Client: What chemical problem does this helix-turn-helix domain-containing protein from Acidaminococcaceae pose for a binder?

Consultant: The site is a largely helical surface where leucines, isoleucines and valines lie among acidic and basic side chains. A binder has to cover the greasy parts while accommodating the charges. The structures and effects we discuss are all computed, and none is confirmed by experiment.

Client: Here is the target: MSIGERIRQRRENLQMSQDELAQLLGYKSRSSVAKIEKDGRGLPQNKIAEIAKYLHTTPAYIMGWEHEEEQAYYINPETAKLAQEIHDDPELRILMDASRDLEPEDIKFVVDLVKKLKLKERGDHAD

And the starting four-helix minibinder: SLSQKEKETVYKVASRIALAAIAITRERGGDKELIRKIIQSVKEIREAVKKGESPADKVLKFAHLLEDNNLEEAIEEVFNQ

The two are predicted to dock like this:
Amino acid sequence: MSIGERIRQRRENLQMSQDELAQLLGYKSRSSVAKIEKDGRGLPQNKIAEIAKYLHTTPAYIMGWEHEEEQAYYINPETAKLAQEIHDDPELRILMDASRDLEPEDIKFVVDLVKKLKLKERGDHAD
Amino acid sequence: SLSQKEKETVYKVASRIALAAIAITRERGGDKELIRKIIQSVKEIREAVKKGESPADKVLKFAHLLEDNNLEEAIEEVFNQ
């Protein structure tokens, strides 16, 4: 995925228009953002950092140096702030990655297992 | 006893519940020591599962940690997502 495609995908996940991003970056029109998204090669590092700031992500993600990010957490600015904290904290990121593709059956299995374990624990204390 | 797939399911679910429990703890004032305990408890589950060992004692310990800190609603939040 190119730098421009990462910028576009991230902007769309935040439900941000090209006009909105252009205004944040100090551009006169959305056509500057459209050019960046089509061909993001050659962007200065300070501009990449500025874009990452407004898209609530990191320069490393925009550059493609980081692997995956959980896009569900980037739907709005408040959700994007929480997702940024998860991204920047290795322990929280490990938890998020581990819990991917969770099924309702999986949750029920573990809840039933814990109930069974508690009954056994109680029985170990019984007469 | 649990299959390796079932052990991995235990770790997956515990991780999701831990995220919910951490979010709730942050909303209540952000008790950093409790957050650390939650992370460490799931880490112990992960290590048992990675070694192919039973995570049962670690899961029970995690459940008690949540109960002792009034975090059972984290489980209900995961059910509703």
């Amino acid at each position: 995925m190119s730098i421009g495609e990462r910028i576009r995908q991230r902007r769309e996940n935040l439900q941000m228009s090209q006009d909105e991003l252009a205004q944040l970056l100090g551009y006169k029109s959305r056509s500057s953002v459209a050019k960046i998204e089509k061909d993001g090669r050659g962007l200065p590092q300070n501009k990449i950092a500025e874009i990452a700031k407004y898209l609530h992500t990191t320069p490393a993600y925009i550059m493609g140096w980081e692997h995956e990010e959980e896009q569900a957490y980037y739907i709005n600015p408040e959700t994007a702030k929480l997702a940024q904290e998860i991204h920047d904290d290795p322990e929280l990121r490990i938890l998020m990655d581990a819990s991917r593709d969770l099924e309702p059956e999986d949750i029920k299995f573990v809840v039933d297992l814990v109930k069974k374990l508690k009954l056994k624990e109680r029985g170990d204390h019984a007469d | 006893s649990l299959s390796q797939k079932e052990k991995e399911t235990v770790y997956k679910v515990a991780s999701r519940i831990a995220l919910a429990a951490i979010a709730i703890t942050r909303e209540r004032g952000g008790d950093k020591e409790l957050i650390r305990k939650i992370i460490q408890s799931v880490k112990e589950i992960r290590e048992a599962v990675k070694k192919g060992e039973s995570p049962a004692d670690k899961v029970l310990k995690f459940a008690h940690l949540l109960e002792d800190n009034n975090l059972e609603e984290a489980i209900e939040e995961v059910f509703n997502q």

Each round changes the baseline, the best binder so far. What happens with Glu67 to Asp, in helix 3?

Consultant: Predicted affinity increases, and Asp67 enters the baseline. Both acids form a salt bridge with the target's Lys118. The shorter one may draw this helix closer, since the binder's Leu60 now meets the target's Leu117 and its His64 rests against the target's Glu121. Elsewhere, contacts with the target's Ser99 and Leu92 lapse.

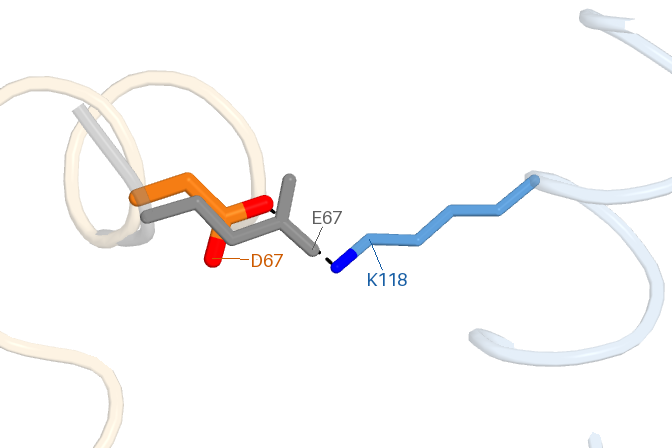
Glu67 to Asp beside Lys118, with the old side chain gray, the new one orange and target residues blue. The close-ups each come from a single predicted structure, whose polar contacts are dashed; some don't hold up in repeat predictions, and the text doesn't count them.

Client: And Ala56 to Glu, in the same helix?

Consultant: It is predicted to be harmless but no help, so alanine stays. Either residue touches the target's Leu117, and the acid finds no charged partner.

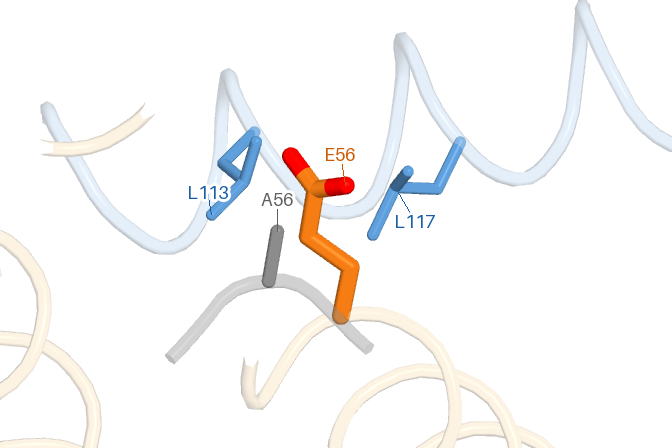
Ala56 to Glu near the target's Leu113 and Leu117.

Client: What about Arg16 to Ser, Ala20 to Asn and Asp67 to Phe together?

Consultant: That variant is predicted to bind far worse. Serine only grazes the target's Ser99 and Leu102, which arginine lay against, and phenylalanine gives up the bridge to its Lys118. Position 20 has no lasting contact either way. Both losses could matter, but their shares can't be separated.

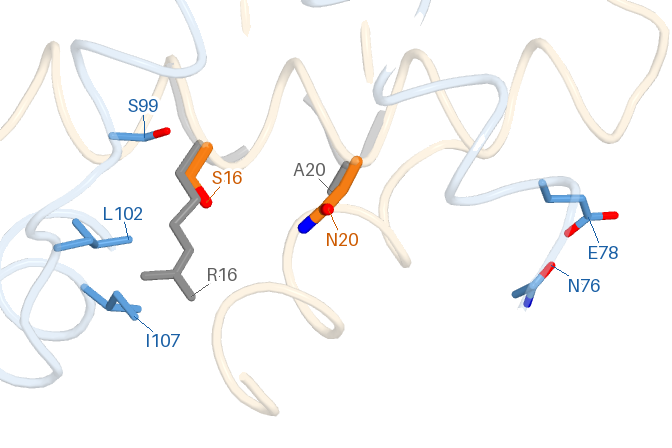
Arg16 to Ser and Ala20 to Asn, with the target's Asn76, Glu78, Ser99, Leu102 and Ile107.

Client: How does Asp67 to Tyr fare?

Consultant: Predicted affinity decreases. Tyrosine holds no target contact, and the binder shifts, gaining some contacts while losing those of its Val13 with the target's Asp106 and Ile107 and of its Ala56 with Leu117. The bridge to the target's Lys118 probably helps position the binder, so aspartate stays.

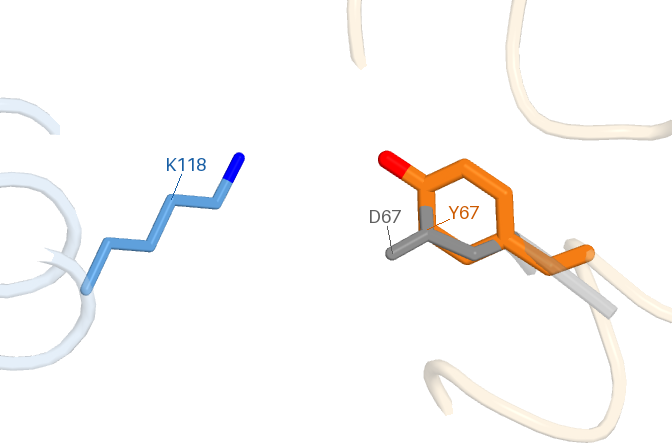
Asp67 to Tyr beside the target's Lys118.

Client: Take Val10 to Lys, Val13 to Leu and Glu27 to Gln, all in helix 1.

Consultant: The set is predicted to be very harmful, and the binder can no longer be placed reliably. In the baseline, Val13 nestles among the target's Leu102, Asp106, Ile107 and Val110, Val10 skims its Phe109, Val110 and Leu113, and Glu27 is free of the target. Crowding at 13 or a charge beside greasy residues at 10 could be responsible, but both are guesses.

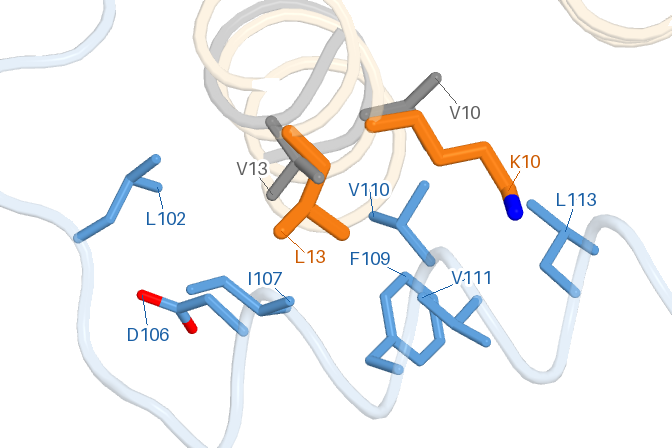
Val13 to Leu and Val10 to Lys laid onto the earlier pose, with target residues including Leu102, Ile107, Phe109 and Val110.

Client: What does Glu6 to Asp do?

Consultant: Predicted affinity holds level, and glutamate remains. Both lean on the target's Phe109, so the extra length seems unimportant.

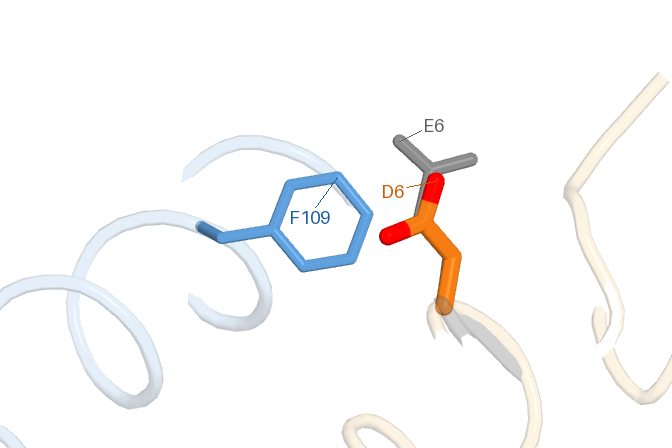
Glu6 to Asp beside the target's Phe109.

Client: Suppose we combine Thr9 to Ile, His64 to Lys and Phe79 to Leu.

Consultant: The combination is predicted to bind worse. Ile9 adds the target's Phe109 to its contact with Asp106, while Leu79 keeps the target's Ile107 and trades Lys108 for Val111. Lys64, despite its positive charge, loses histidine's hydrogen bond to the target's Glu121, and the binder's Leu60 leaves that glutamate too. This loosening is a plausible cause, though it isn't isolated.

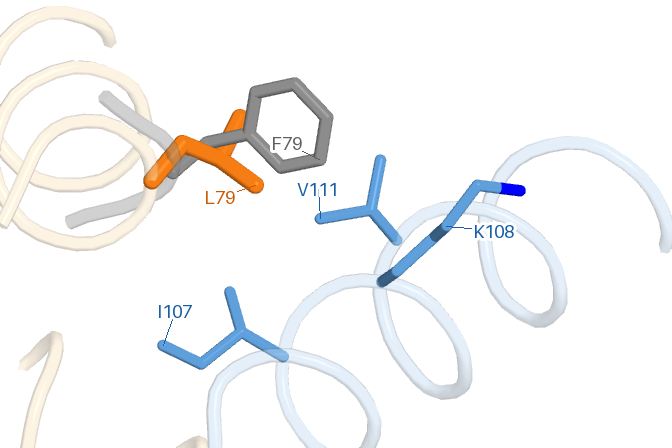
Phe79 to Leu, with the target's Ile107, Lys108 and Val111.

Client: And Ala18 to Met, Leu19 to Ile and Phe79 to Trp?

Consultant: Predicted affinity decreases sharply. Met18 reaches the target's Leu92, where alanine only brushed Leu95. Ile19 keeps the target's Met96 but lets go of Leu95, and Trp79 has the same partners as phenylalanine. Neighboring contacts rearrange, so perhaps the new shapes in helix 1 fit this hydrophobic patch poorly, but no single change can be blamed.

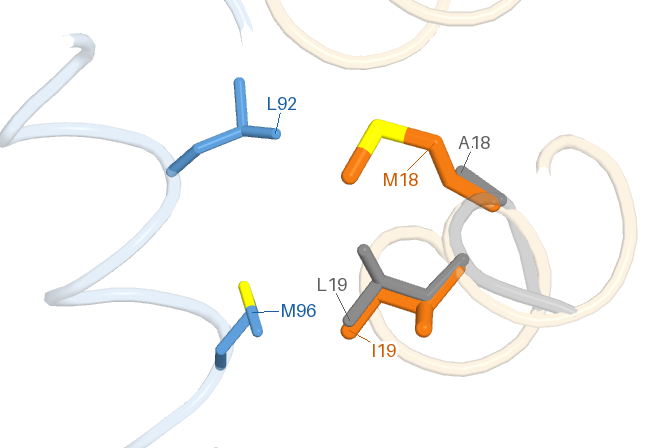
Leu19 to Ile and Ala18 to Met by the target's Leu92 and Met96, with the old binder laid onto the new pose.

Client: How about Phe79 to Asp, in helix 4?

Consultant: This is predicted to be helpful, and Asp79 is carried forward. The ring lay against the target's Ile107 and Lys108, whereas aspartate touches Val111 and forms no salt bridge. The binder's Ile75 also gains the target's Val111, and its Val59 gains Leu117. Removing bulk may let these helices settle closer, though the contacts don't explain why an acid suits the spot.

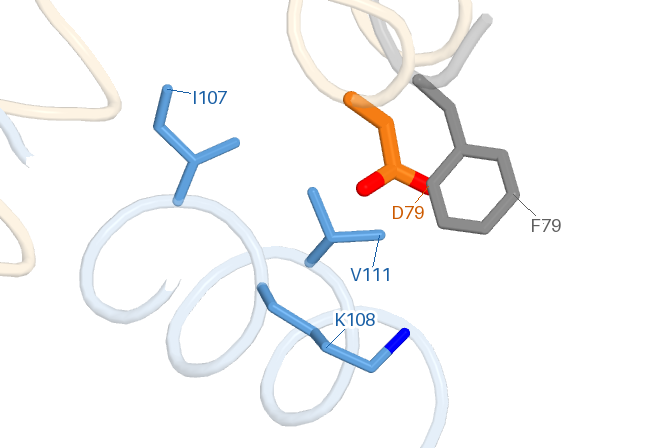
Phe79 to Asp, with the target's Ile107, Lys108 and Val111.

Client: What comes of Ile22 to Ala, Ala56 to Ser and Leu60 to Pro?

Consultant: Together they are predicted to bind much worse. Ala22 does touch the target's Leu92, but Ser56 nearly leaves Leu117, Pro60 loses Lys118, and the binder's His64 loses its hydrogen bond to Glu121. Proline lacks the backbone hydrogen a helix needs, making it a suspect, although it comes with two other changes.

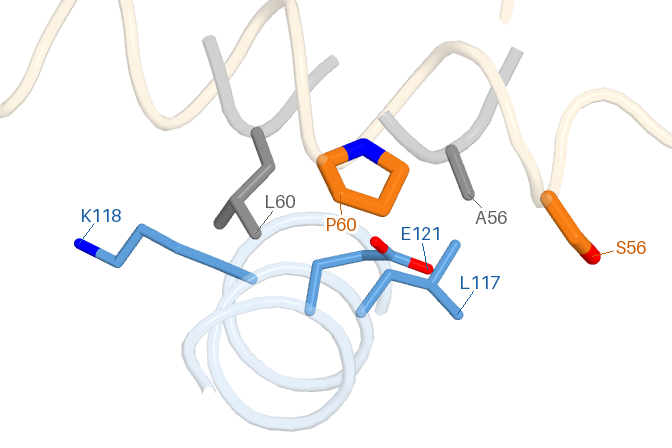
Leu60 to Pro and Ala56 to Ser, with the target's Leu117, Lys118 and Glu121.

Client: And Val10 to Ile?

Consultant: It is predicted to be neutral, so valine stays. Isoleucine turns a glancing touch on the target's Leu113 into a firm one, and the binder's Ala23 meets the target's Leu82, without evident benefit.

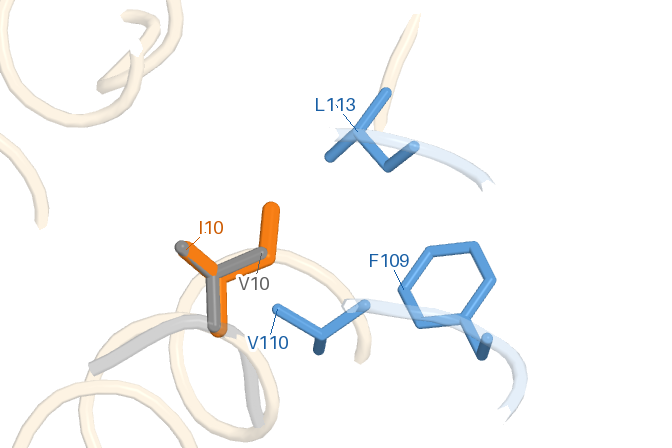
Val10 to Ile, with the target's Phe109, Val110 and Leu113.

Client: What of Asn80 to Gln, near the binder's end?

Consultant: Predicted affinity is about the same, and the baseline stands. Neither amide keeps a contact with the target.

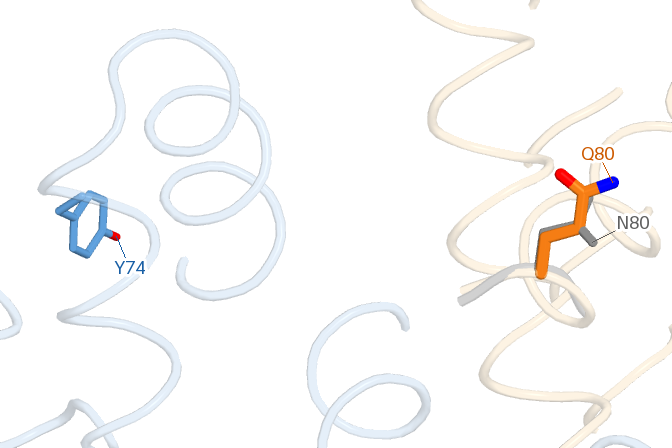
Asn80 to Gln, with the target's Tyr74.

Client: How does Lys43 to Ile play out, in helix 2?

Consultant: It is predicted to be harmful, so lysine is kept. Isoleucine still touches the target's Glu91 but cannot form lysine's salt bridge. A greasy group against a carboxylate is presumably a poor substitute for an opposite charge.

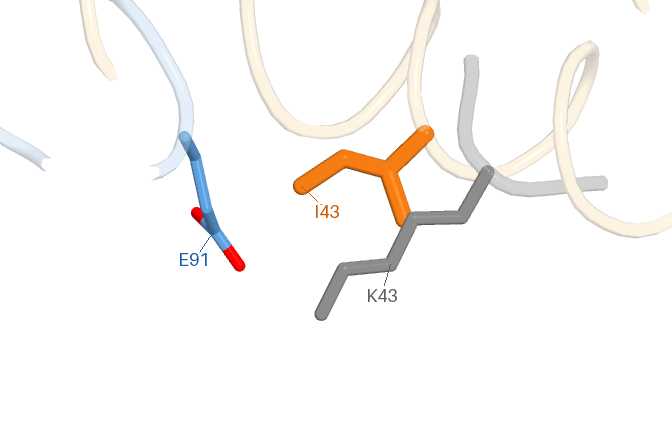
Lys43 to Ile beside the target's Glu91.

Client: And Ala56 to Ile?

Consultant: Predicted binding hardly moves, and alanine remains. Isoleucine adds the target's Leu113 to Leu117, but the binder's Val59 loses Leu117 and its Leu60 loses Lys118. The gain and losses may cancel.

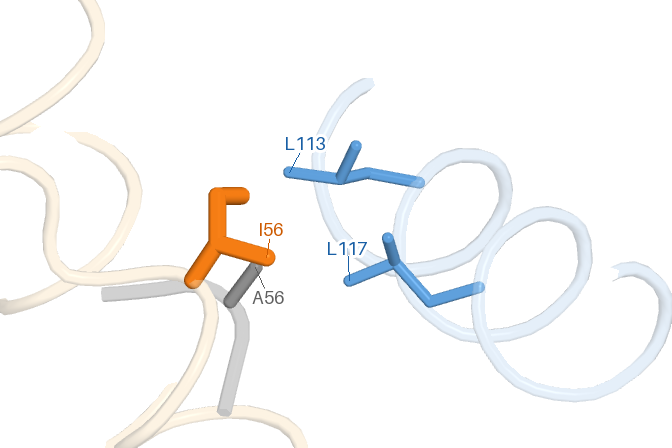
Ala56 to Ile, with the target's Leu113 and Leu117.

Client: What about Glu6 to Gln?

Consultant: This is predicted to be harmless, with no gain to keep. Glutamine rests on the target's Phe109 as glutamate does, suggesting that the charge is dispensable. The binder's Ile22 also regains the target's Leu92.

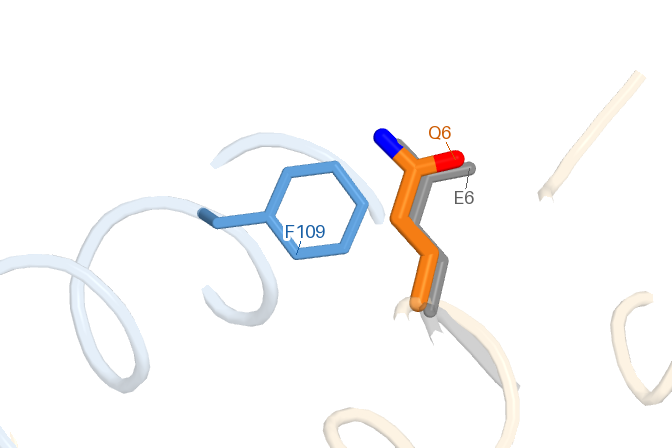
Glu6 to Gln beside the target's Phe109.

Client: Consider Lys7 to Met, Ser15 to Ala and Ile22 to Phe.

Consultant: Predicted affinity increases, and all three join the baseline. Phe22 lies against the target's Leu82, Ile86 and Leu92, a hydrophobic patch that isoleucine scarcely reached. Ala15 keeps serine's contact with the target's Leu95, and position 7 stays clear of the interface. The binder's Arg36 also gains salt bridges to the target's Asp89 and Glu91. The ring is an appealing explanation, but the credit belongs to the set.

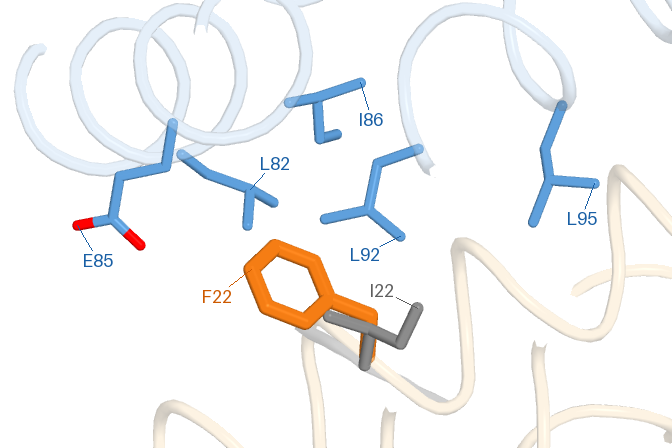
Ile22 to Phe, with the target's Leu82, Glu85, Ile86, Leu92 and Leu95.

Client: What happens with Arg16 to Phe?

Consultant: The variant is predicted to bind worse, so arginine stays. Phenylalanine keeps the target's Ser99 and Leu102 and adds its Gln45, Pro59, Met63, Trp65 and Ile107. However, arginine's hydrogen bond to the Ser99 backbone disappears, as do both salt bridges of the binder's Arg36. Those polar links appear to be worth more than the wider contact.

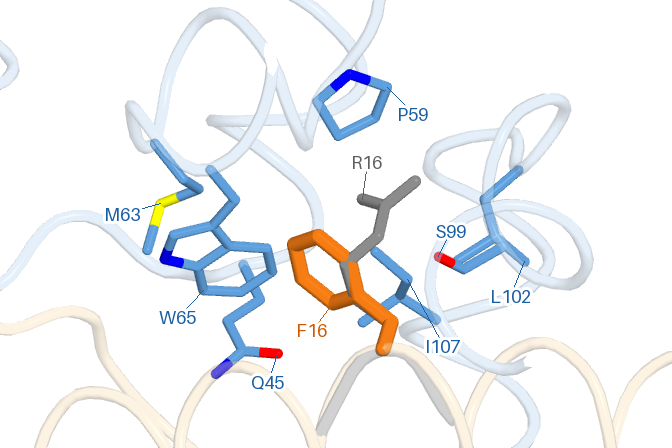
Arg16 to Phe with target residues including Trp65, Ser99 and Leu102, the old binder laid onto the new pose.

Client: And Thr9 to Phe?

Consultant: Predicted affinity decreases, and threonine is retained. Both touch the target's Asp106, which likely suits a small polar neighbor better than a ring. The binder's Val78 also loses the target's Ile107, and new contacts with the target's Leu113 and Lys115 don't make up the difference.

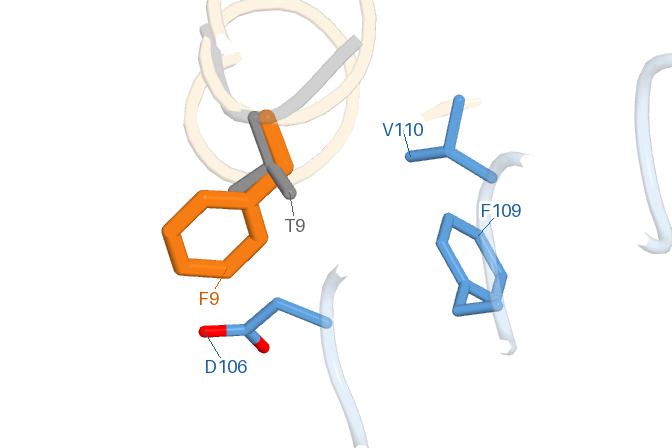
Thr9 to Phe, with the target's Asp106, Phe109 and Val110.

Client: Which design comes out best overall?

Consultant: The one carrying Glu67 to Asp, Phe79 to Asp, Lys7 to Met, Ser15 to Ala and Ile22 to Phe. It is predicted to bind far better than the start, with a confidently modelled interface.

Its sequence is: SLSQKEMETVYKVAARIALAAFAITRERGGDKELIRKIIQSVKEIREAVKKGESPADKVLKFAHLLDDNNLEEAIEEVDNQ

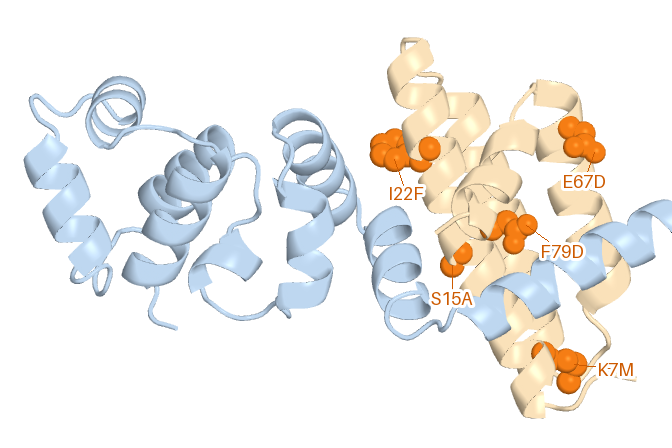
The final complex, with the target pale blue, the binder pale orange and side chains that differ from the start as orange spheres.

Client: So what does this target want from a binder?

Consultant: The predictions favor a hydrophobic center with matched polar partners around it. The binder's Val13 covers the target's Leu102, Ile107 and Val110, its Ala15, Leu19 and Phe22 cover the stretch from Leu82 to Met96, and its Leu60 covers Leu117, though none of these is varied alone.

The clearer preferences are a short acid at 67 for the target's Lys118, lysine at 43 for its Glu91, arginine at 16 for its Ser99 backbone, and aspartate over phenylalanine at 79. The binder's Arg26, Arg36 and His64 add polar links to the target's acids, while positions 6, 56 and 80 tolerate the substitutions tried.

The predictions disfavor aromatic rings at 9, 16 and 67, trading a salt bridge for a greasy contact, and probably proline within helix 3. Touching more of the target does not by itself raise predicted affinity.